# Substitutions in a minibinder against an IS200-like transposase domain protein

The target was the transposase IS200-like domain-containing protein of Candidatus Raymondbacteria bacterium RIFOXYD12_FULL_49_13.

Target sequence: MIHYNIHSFENTKPFLITPLALMCCENLMKCHAEKKIVIHAFCLMPNHLHLCVDGVFEKTKSVVDRWKSFTTHESWKHGWKGKLWQERYLPKEINSEKGESEVMEYVLWNPERAGLVSIWKEWPYWAEPPYGKIGWRKTGEAVSGLAPIETKT

Starting binder sequence: NLERLNMLDKFLEALANEKDADIIEKIFMSAQKYISDSEIEKIFKEKLKDVLEKMKENGVDKDLLESVEDFIQ

Here is the predicted structure of the unmutated complex.
């Protein structure tokens, strides 16, 4: 498991712009649904993304970098100008089942820990794609390109 | 574990003396391969705090400095 912590360019707060934040979240769900990357969970904060993915850094970085480039171009349709994301970042490798559980909890609880909401599930910009759990869609209802994904048995 | 800690010390020394962002990325990601448990991770994070200050003095890329700060937390 790889934990990406990616800040916005200069720690600006682009993800307070609802259509921009939703675009980023929906494109992450699409990457997972198209099997470009297996996403365990993510949480999009006002100025950074926590993203937990399956695999290794060398195989996942290119997908994440392409997603960053794509969301930057799409952000301009929502009034953003210039760079969206920091250029460089150092993800964390998680090498144990206990560490995987801890980082997943850390990622999902981030909005509550930061005092943005009283209960982490009230934050809109989180997901657990393998379980079809999506914070901005509380009903669990599937939409075009954002299908719930069941874990294998 | 002494062999893993010795290897991590070598990576930490390399980080403290490097300025090139691409080389720093490679060193940091390689060092993580030697973090086998939470106790080794704690030791690495504590030592990395001192290395972070040296990296700042060396004028290392701000995005990398922020990523190291995030890792320590």
């Amino acid at each position: 498991m790889i934990h990406y912590n990616i800040h916005s360019f200069e720690n600006t707060k682009p993800f307070l712009i609802t259509p921009l934040a939703l675009m980023c979240c929906e494109n992450l769900m699409k990457c997972h649904a198209e099997k470009k990357i297996v996403i365990h969970a993510f949480c999009l904060m006002p100025n950074h993304l926590h993203l937990c993915v399956d695999g290794v850094f060398e195989k996942t970085k290119s997908v994440v970098d392409r997603w960053k480039s794509f969301t930057t171009h799409e952000s301009w349709k929502h009034g953003w100008k210039g760079k969206l994301w920091q250029e460089r970042y150092l993800p964390k490798e998680i090498n144990s089942e206990k560490g995987e559980s801890e980082v997943m909890e850390y990622v999902l609880w981030n909005p509550e820990r930061a005092g943005l909401v009283s209960i982490w599930k009230e934050w809109p910009y989180w997901a657990e794609p393998p379980y079809g759990k999506i914070g901005w869609r509380k009903t669990g209802e599937a939409v075009s390109g954002l299908a719930p994904i069941e874990t294998k048995t | 574990n002494l062999e893993r800690l010795n290897m991590l010390d070598k990576f930490l020394e390399a980080l403290a003396n490097e300025k090139d962002a691409d080389i720093i990325e490679k060193i940091f990601m390689s060092a993580q391969k030697y973090i086998s448990d939470s106790e080794i991770e704690k030791i690495f994070k504590e030592k990395l705090k001192d290395v972070l200050e040296k990296m700042k003095e060396n004028g290392v890329d701000k995005d990398l400095l922020e990523s190291v700060e995030d890792f320590i937390q």

Every structure and outcome described here comes from computation rather than measurement.

1. In predicted binding, the Phe28Leu candidate was impaired relative to the starting design, which remained the reference. On binder helix 2, leucine still lay against target Leu90, but binder Glu25 and Leu64 lost their packing on that residue while Phe71 gained it. The larger ring probably helped organize the side chains around Leu90.

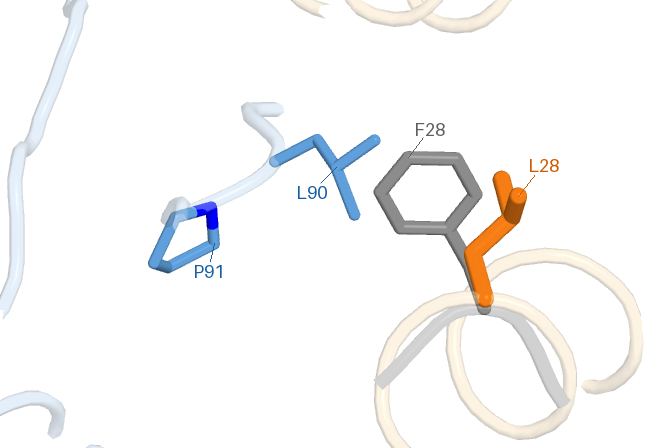
Phe28Leu beside target Leu90 and Pro91, with the old side chain gray, the new one orange and target residues blue. Throughout, dashed lines are the polar contacts of just the one model drawn; some don't hold up in repeat predictions, and the text doesn't count them.

2. The computed consequence of Lys33Arg with Glu41Ser was weakened binding. Lys33, on helix 2, had formed a salt bridge with target Glu93, which arginine only grazed. On helix 3, serine gave up the bridge from Glu41 to target Lys92. Either lost charge pair could have been responsible.

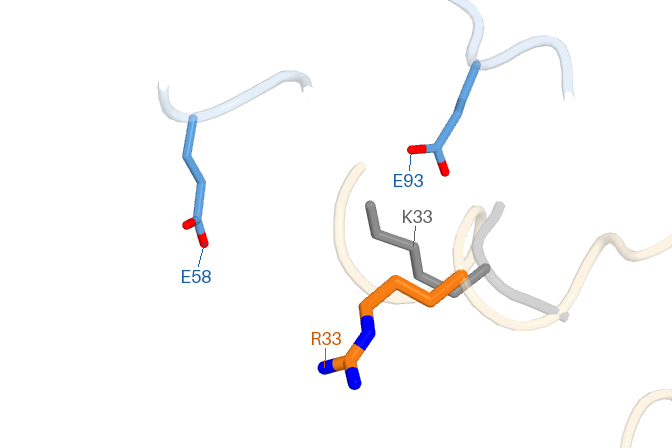
Lys33Arg with target Glu58 and Glu93.

3. With Asp70Tyr in place, the target was predicted to be engaged about as well as by the reference, which was retained. This helix 4 position exchanged hydrogen bonds to target Asn5 and His7 for packing against His7, while binder Glu66 stopped packing there. The gains and losses may have roughly cancelled.

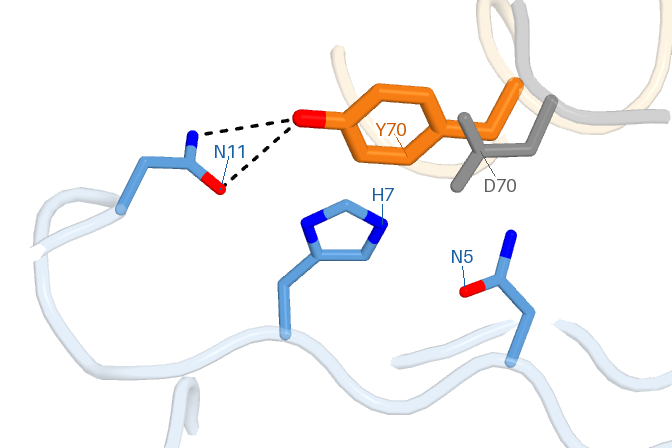
Asp70Tyr with target Asn5, His7 and Asn11.

4. The binder was changed by Met29Asn, and modelled binding suffered. From helix 2, methionine had reached across target Phe57, Pro91 and Glu93, whereas asparagine met only Phe57. A short, polar amide seemed a poor replacement for a flexible, nonpolar chain on this partly hydrophobic surface.

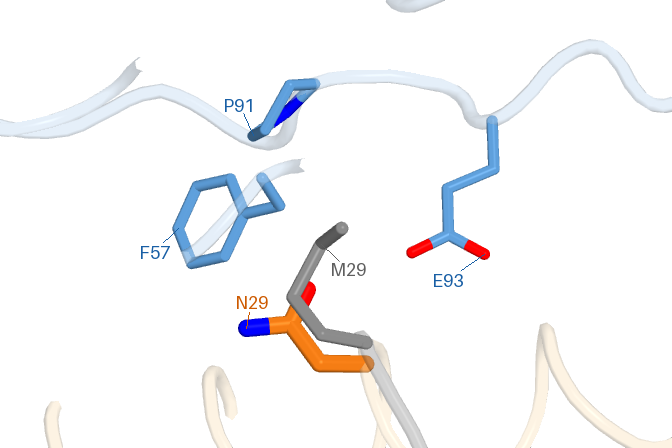
Met29Asn with target Phe57, Pro91 and Glu93.

5. Carrying Glu25Tyr and Phe71Arg, the modelled complex appeared far less stable than the reference. Position 25, on helix 2, moved its contact from target Leu90 to Phe57. On helix 4, Arg71 stayed against target Lys92 and added hydrogen bonds to the backbone of Leu90 and Pro91, while binder Ser67 lost contact with target Tyr89. Reduced cover over Leu90 or a positive charge beside Lys92 may have outweighed the new bonds.

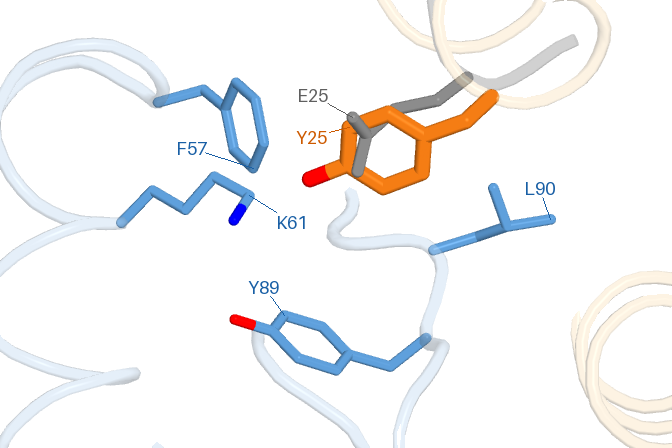
Glu25Tyr with target Phe57, Lys61, Tyr89 and Leu90.

6. The predicted grip of the Asp61Asn candidate on the target tightened, and it became the reference. This binder loop residue only brushed target Arg88, both before and after. The substitution removed a negative charge at the edge of the interface, but the contacts did not explain the gain.

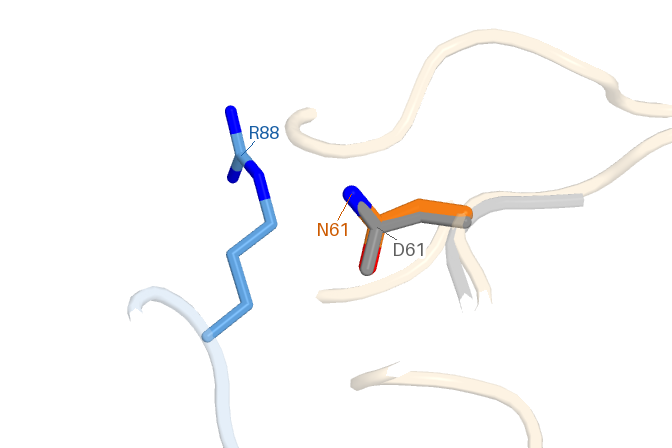
Asp61Asn with target Arg88.

7. The candidate with Glu25Asp and Glu41Gln was greatly impaired in predicted binding. In the reference, Glu25 paired with target Arg88 and rested on Leu90, while Glu41 paired with target Lys92. Shortening one acid and neutralizing the other could have disrupted these interactions, but the candidate could not be placed reliably on the target, so its contacts were unknown.

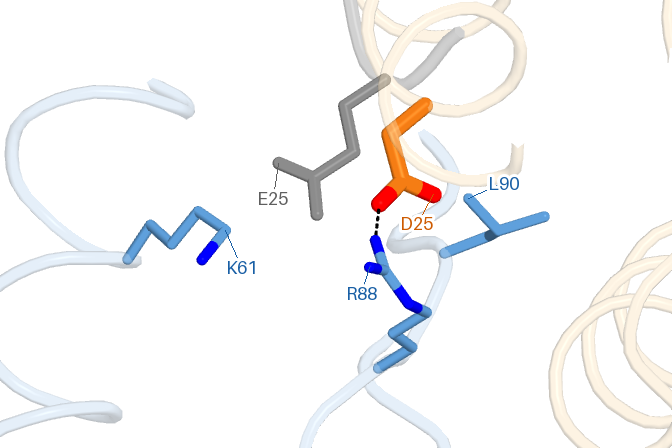
Glu25Asp with target Lys61, Arg88 and Leu90.

8. The consequence of Leu64Lys was much weaker computed binding. Leu64, on helix 4, had nestled against target Arg88 and Leu90, and with lysine no dependable arrangement of the complex emerged. A positive charge would plausibly be unwelcome between an arginine and a hydrophobic side chain.

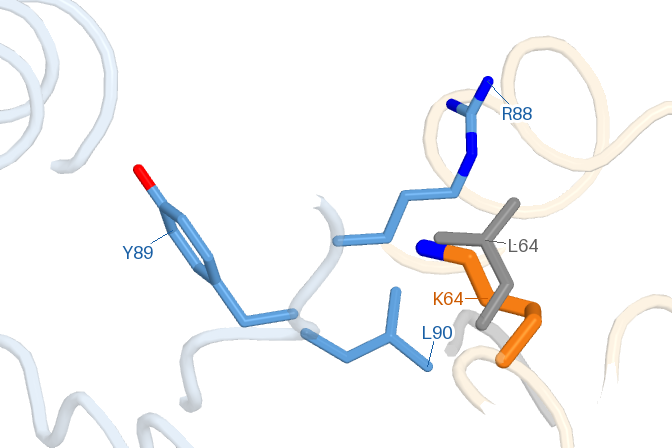
Leu64Lys with target Arg88, Tyr89 and Leu90.

9. With Phe71Met in place, the model engaged the target less well than the reference did. Phenylalanine had lain against target Lys92; methionine settled on Leu90 instead, and binder Met29 lost its contact with target Glu93. A flat ring may be the better partner for the hydrocarbon stem of that lysine.

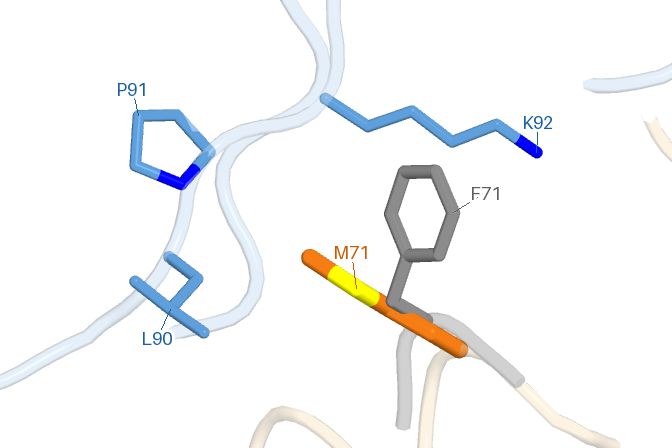
Phe71Met with target Leu90, Pro91 and Lys92.

10. Helix 4 was changed by Glu66Thr and Ser67Gly, and predicted binding was enhanced. Both substitutions joined Asn61 in the new reference. Threonine kept the packing on target His7 without the hydrogen bond to Asn11, and glycine gave up serine's hydrogen bond to the backbone of target Leu90, leaving only a glancing contact. These losses did not account for the improvement, and neither substitution was tested alone.

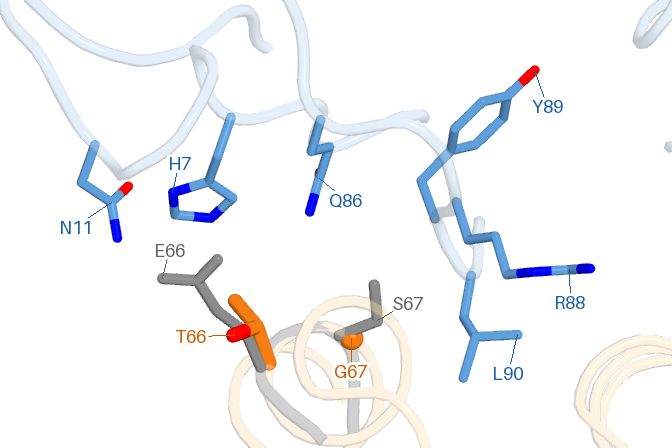
Glu66Thr and Ser67Gly with target His7, Asn11, Tyr89 and Leu90.

11. Carrying Leu64Ser and Phe71Gln, the computed complex appeared much less stable than the reference. Serine no longer packed against target Arg88 and scarcely reached Leu90, while glutamine traded packing on target Lys92 for a hydrogen bond to the Leu90 backbone. Salt bridges from binder Glu25 to target Arg88 and from binder Lys33 to target Glu58 also disappeared. The polar replacements apparently could not make up for the lost nonpolar bulk.

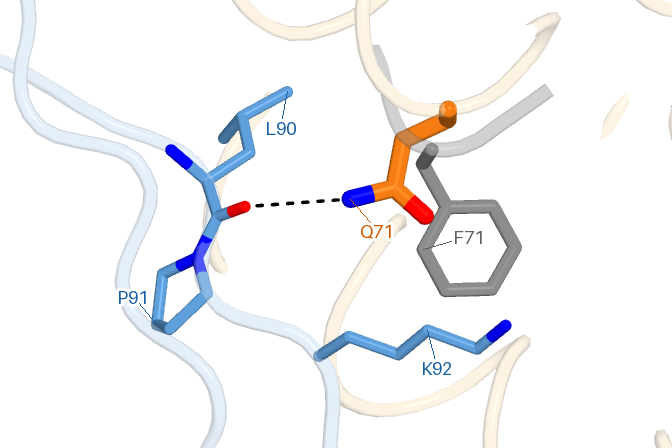
Phe71Gln with target Leu90, Pro91 and Lys92.

12. With Glu41Arg and Leu64Asn, the predicted grip on the target loosened sharply. Reversing the charge at position 41 removed the bridge to target Lys92, and Asn64 only skimmed target Arg88 and Leu90, where leucine had packed. Binder Lys33 also lost its bridges to target Glu58 and Glu93. Both charge pairing and packing had deteriorated, so the cost could not be assigned to one substitution.

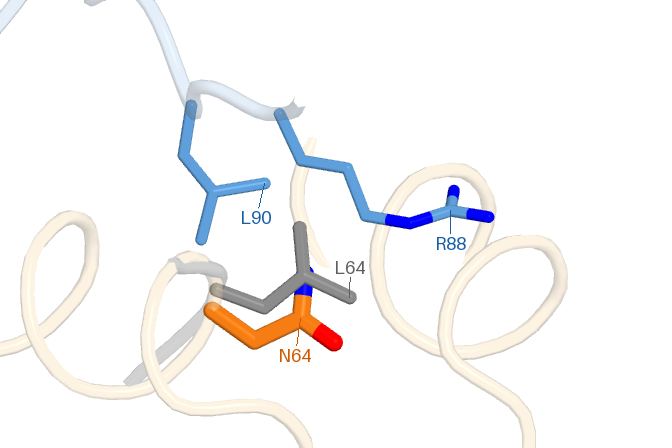
Leu64Asn with target Arg88 and Leu90.

13. The candidate with Met29Gln and Asn61Asp was impaired in modelled binding. Glutamine, like asparagine before it, kept target Phe57 but lost Pro91 and Glu93. The restored Asp61 now formed a salt bridge with target Arg88, which did not rescue the pair. Given candidates 4 and 6, both substitutions may have contributed.

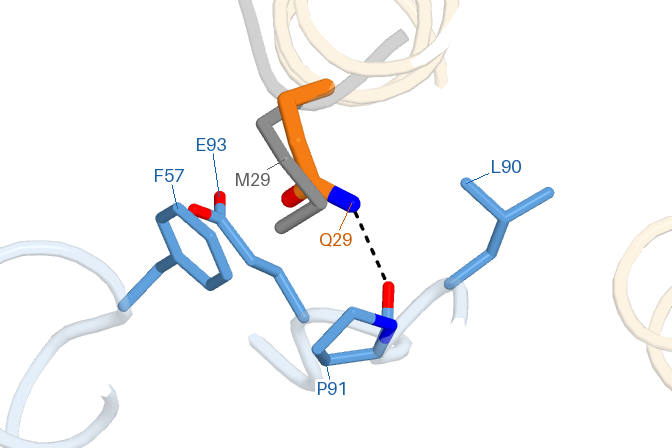
Met29Gln with target Phe57, Leu90, Pro91 and Glu93.

14. The predicted consequence of Ile35Asp with Asp63His was severely weakened binding. Ile35, in a binder loop, had been only marginally in contact with target Asn95. Asp63, on helix 4, had packed against target Gln86 and Arg88 and hydrogen-bonded to the backbone of Glu87 and Arg88. That made position 63 the likelier cause, although there was no trustworthy model of the new complex to inspect.

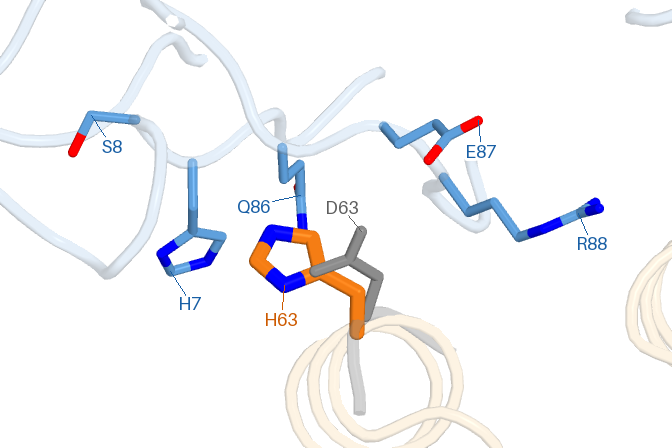
Asp63His laid onto the earlier design's pose, with target His7, Ser8, Gln86, Glu87 and Arg88.

15. With Asp63His and Leu64Met in place, computed engagement of the target was far poorer than for the reference. Histidine still lay against target Gln86 and Arg88, and methionine against Arg88 and Leu90. However, the hydrogen bonds from position 63 to the target backbone were gone, as was the bridge from binder Glu25 to target Arg88. This suggested that packing alone was insufficient, though methionine may have carried its own cost.

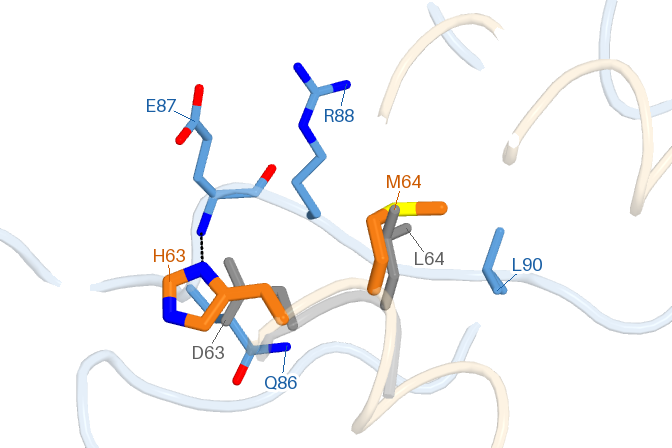
Asp63His and Leu64Met with target Gln86, Glu87, Arg88 and Leu90.

16. The binder was changed by Asp63Tyr, and a large loss of predicted binding followed. Tyrosine spread over target Phe9, Gln86, Glu87 and Arg88, and binder Lys62 gained a salt bridge to target Glu10, but the backbone hydrogen bonds again vanished. Together with the histidine candidates, this single substitution suggested that the target loop needed a compact carboxylate, well suited to accepting hydrogen bonds from backbone amides.

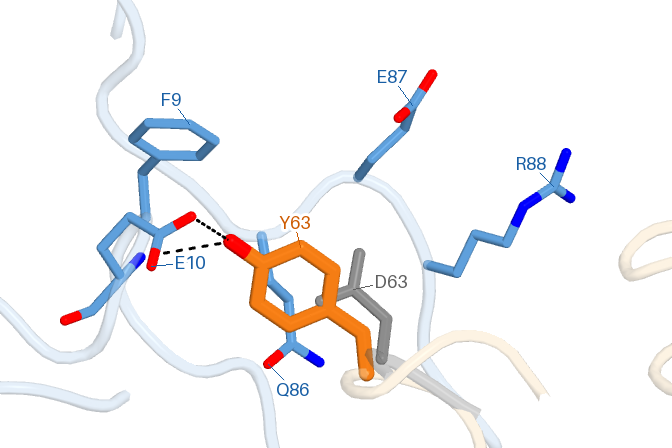
Asp63Tyr with target Phe9, Glu10, Gln86, Glu87 and Arg88.

The best design overall was candidate 10, which carried Asp61Asn, Glu66Thr and Ser67Gly. It was predicted to bind far better than the starting design, and its interface was modelled with confidence.

Final binder sequence: NLERLNMLDKFLEALANEKDADIIEKIFMSAQKYISDSEIEKIFKEKLKDVLEKMKENGVNKDLLTGVEDFIQ

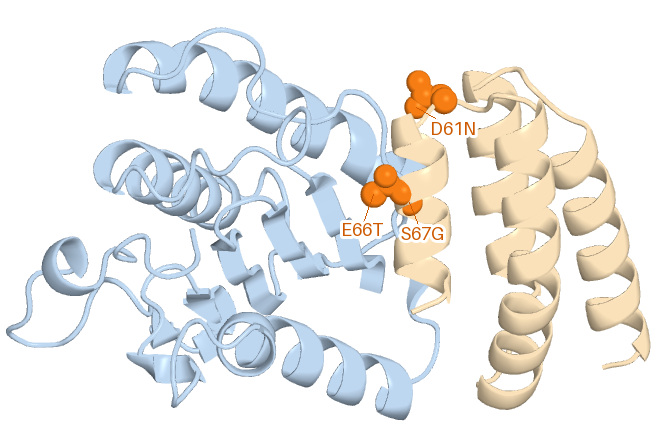
The whole final complex, with the target pale blue, the binder pale orange and the side chains that differ from the start as orange spheres.

The predictions favored a binder that laid helices 2 and 4 along the target segment from Gln86 to Glu93. Single substitutions supported a small hydrogen-bond acceptor, Asp63, at the backbone of target Glu87 and Arg88, and nonpolar Leu64 and Phe28 around target Leu90. They also supported the long, nonpolar Met29 across target Phe57 and Pro91, and aromatic Phe71 against target Lys92.

Around this core, binder Asp22 and Glu25 paired with target Arg88, binder Lys33 with target Glu58 and Glu93, and binder Glu41 with target Lys92, while binder Gln32 hydrogen-bonded to the target backbone. The case for these was less direct, since they were changed only in pairs or not at all. Binder position 70 tolerated tyrosine, and the models preferred neutral Asn61 and the smaller Thr66 and Gly67 taken together.

The predictions argued against rings at binder position 63, polar or charged residues at 29 and 64, giving up the aromatic side chains at 28 and 71, and breaking the surrounding charge pairs, even when a replacement brought new contacts of its own.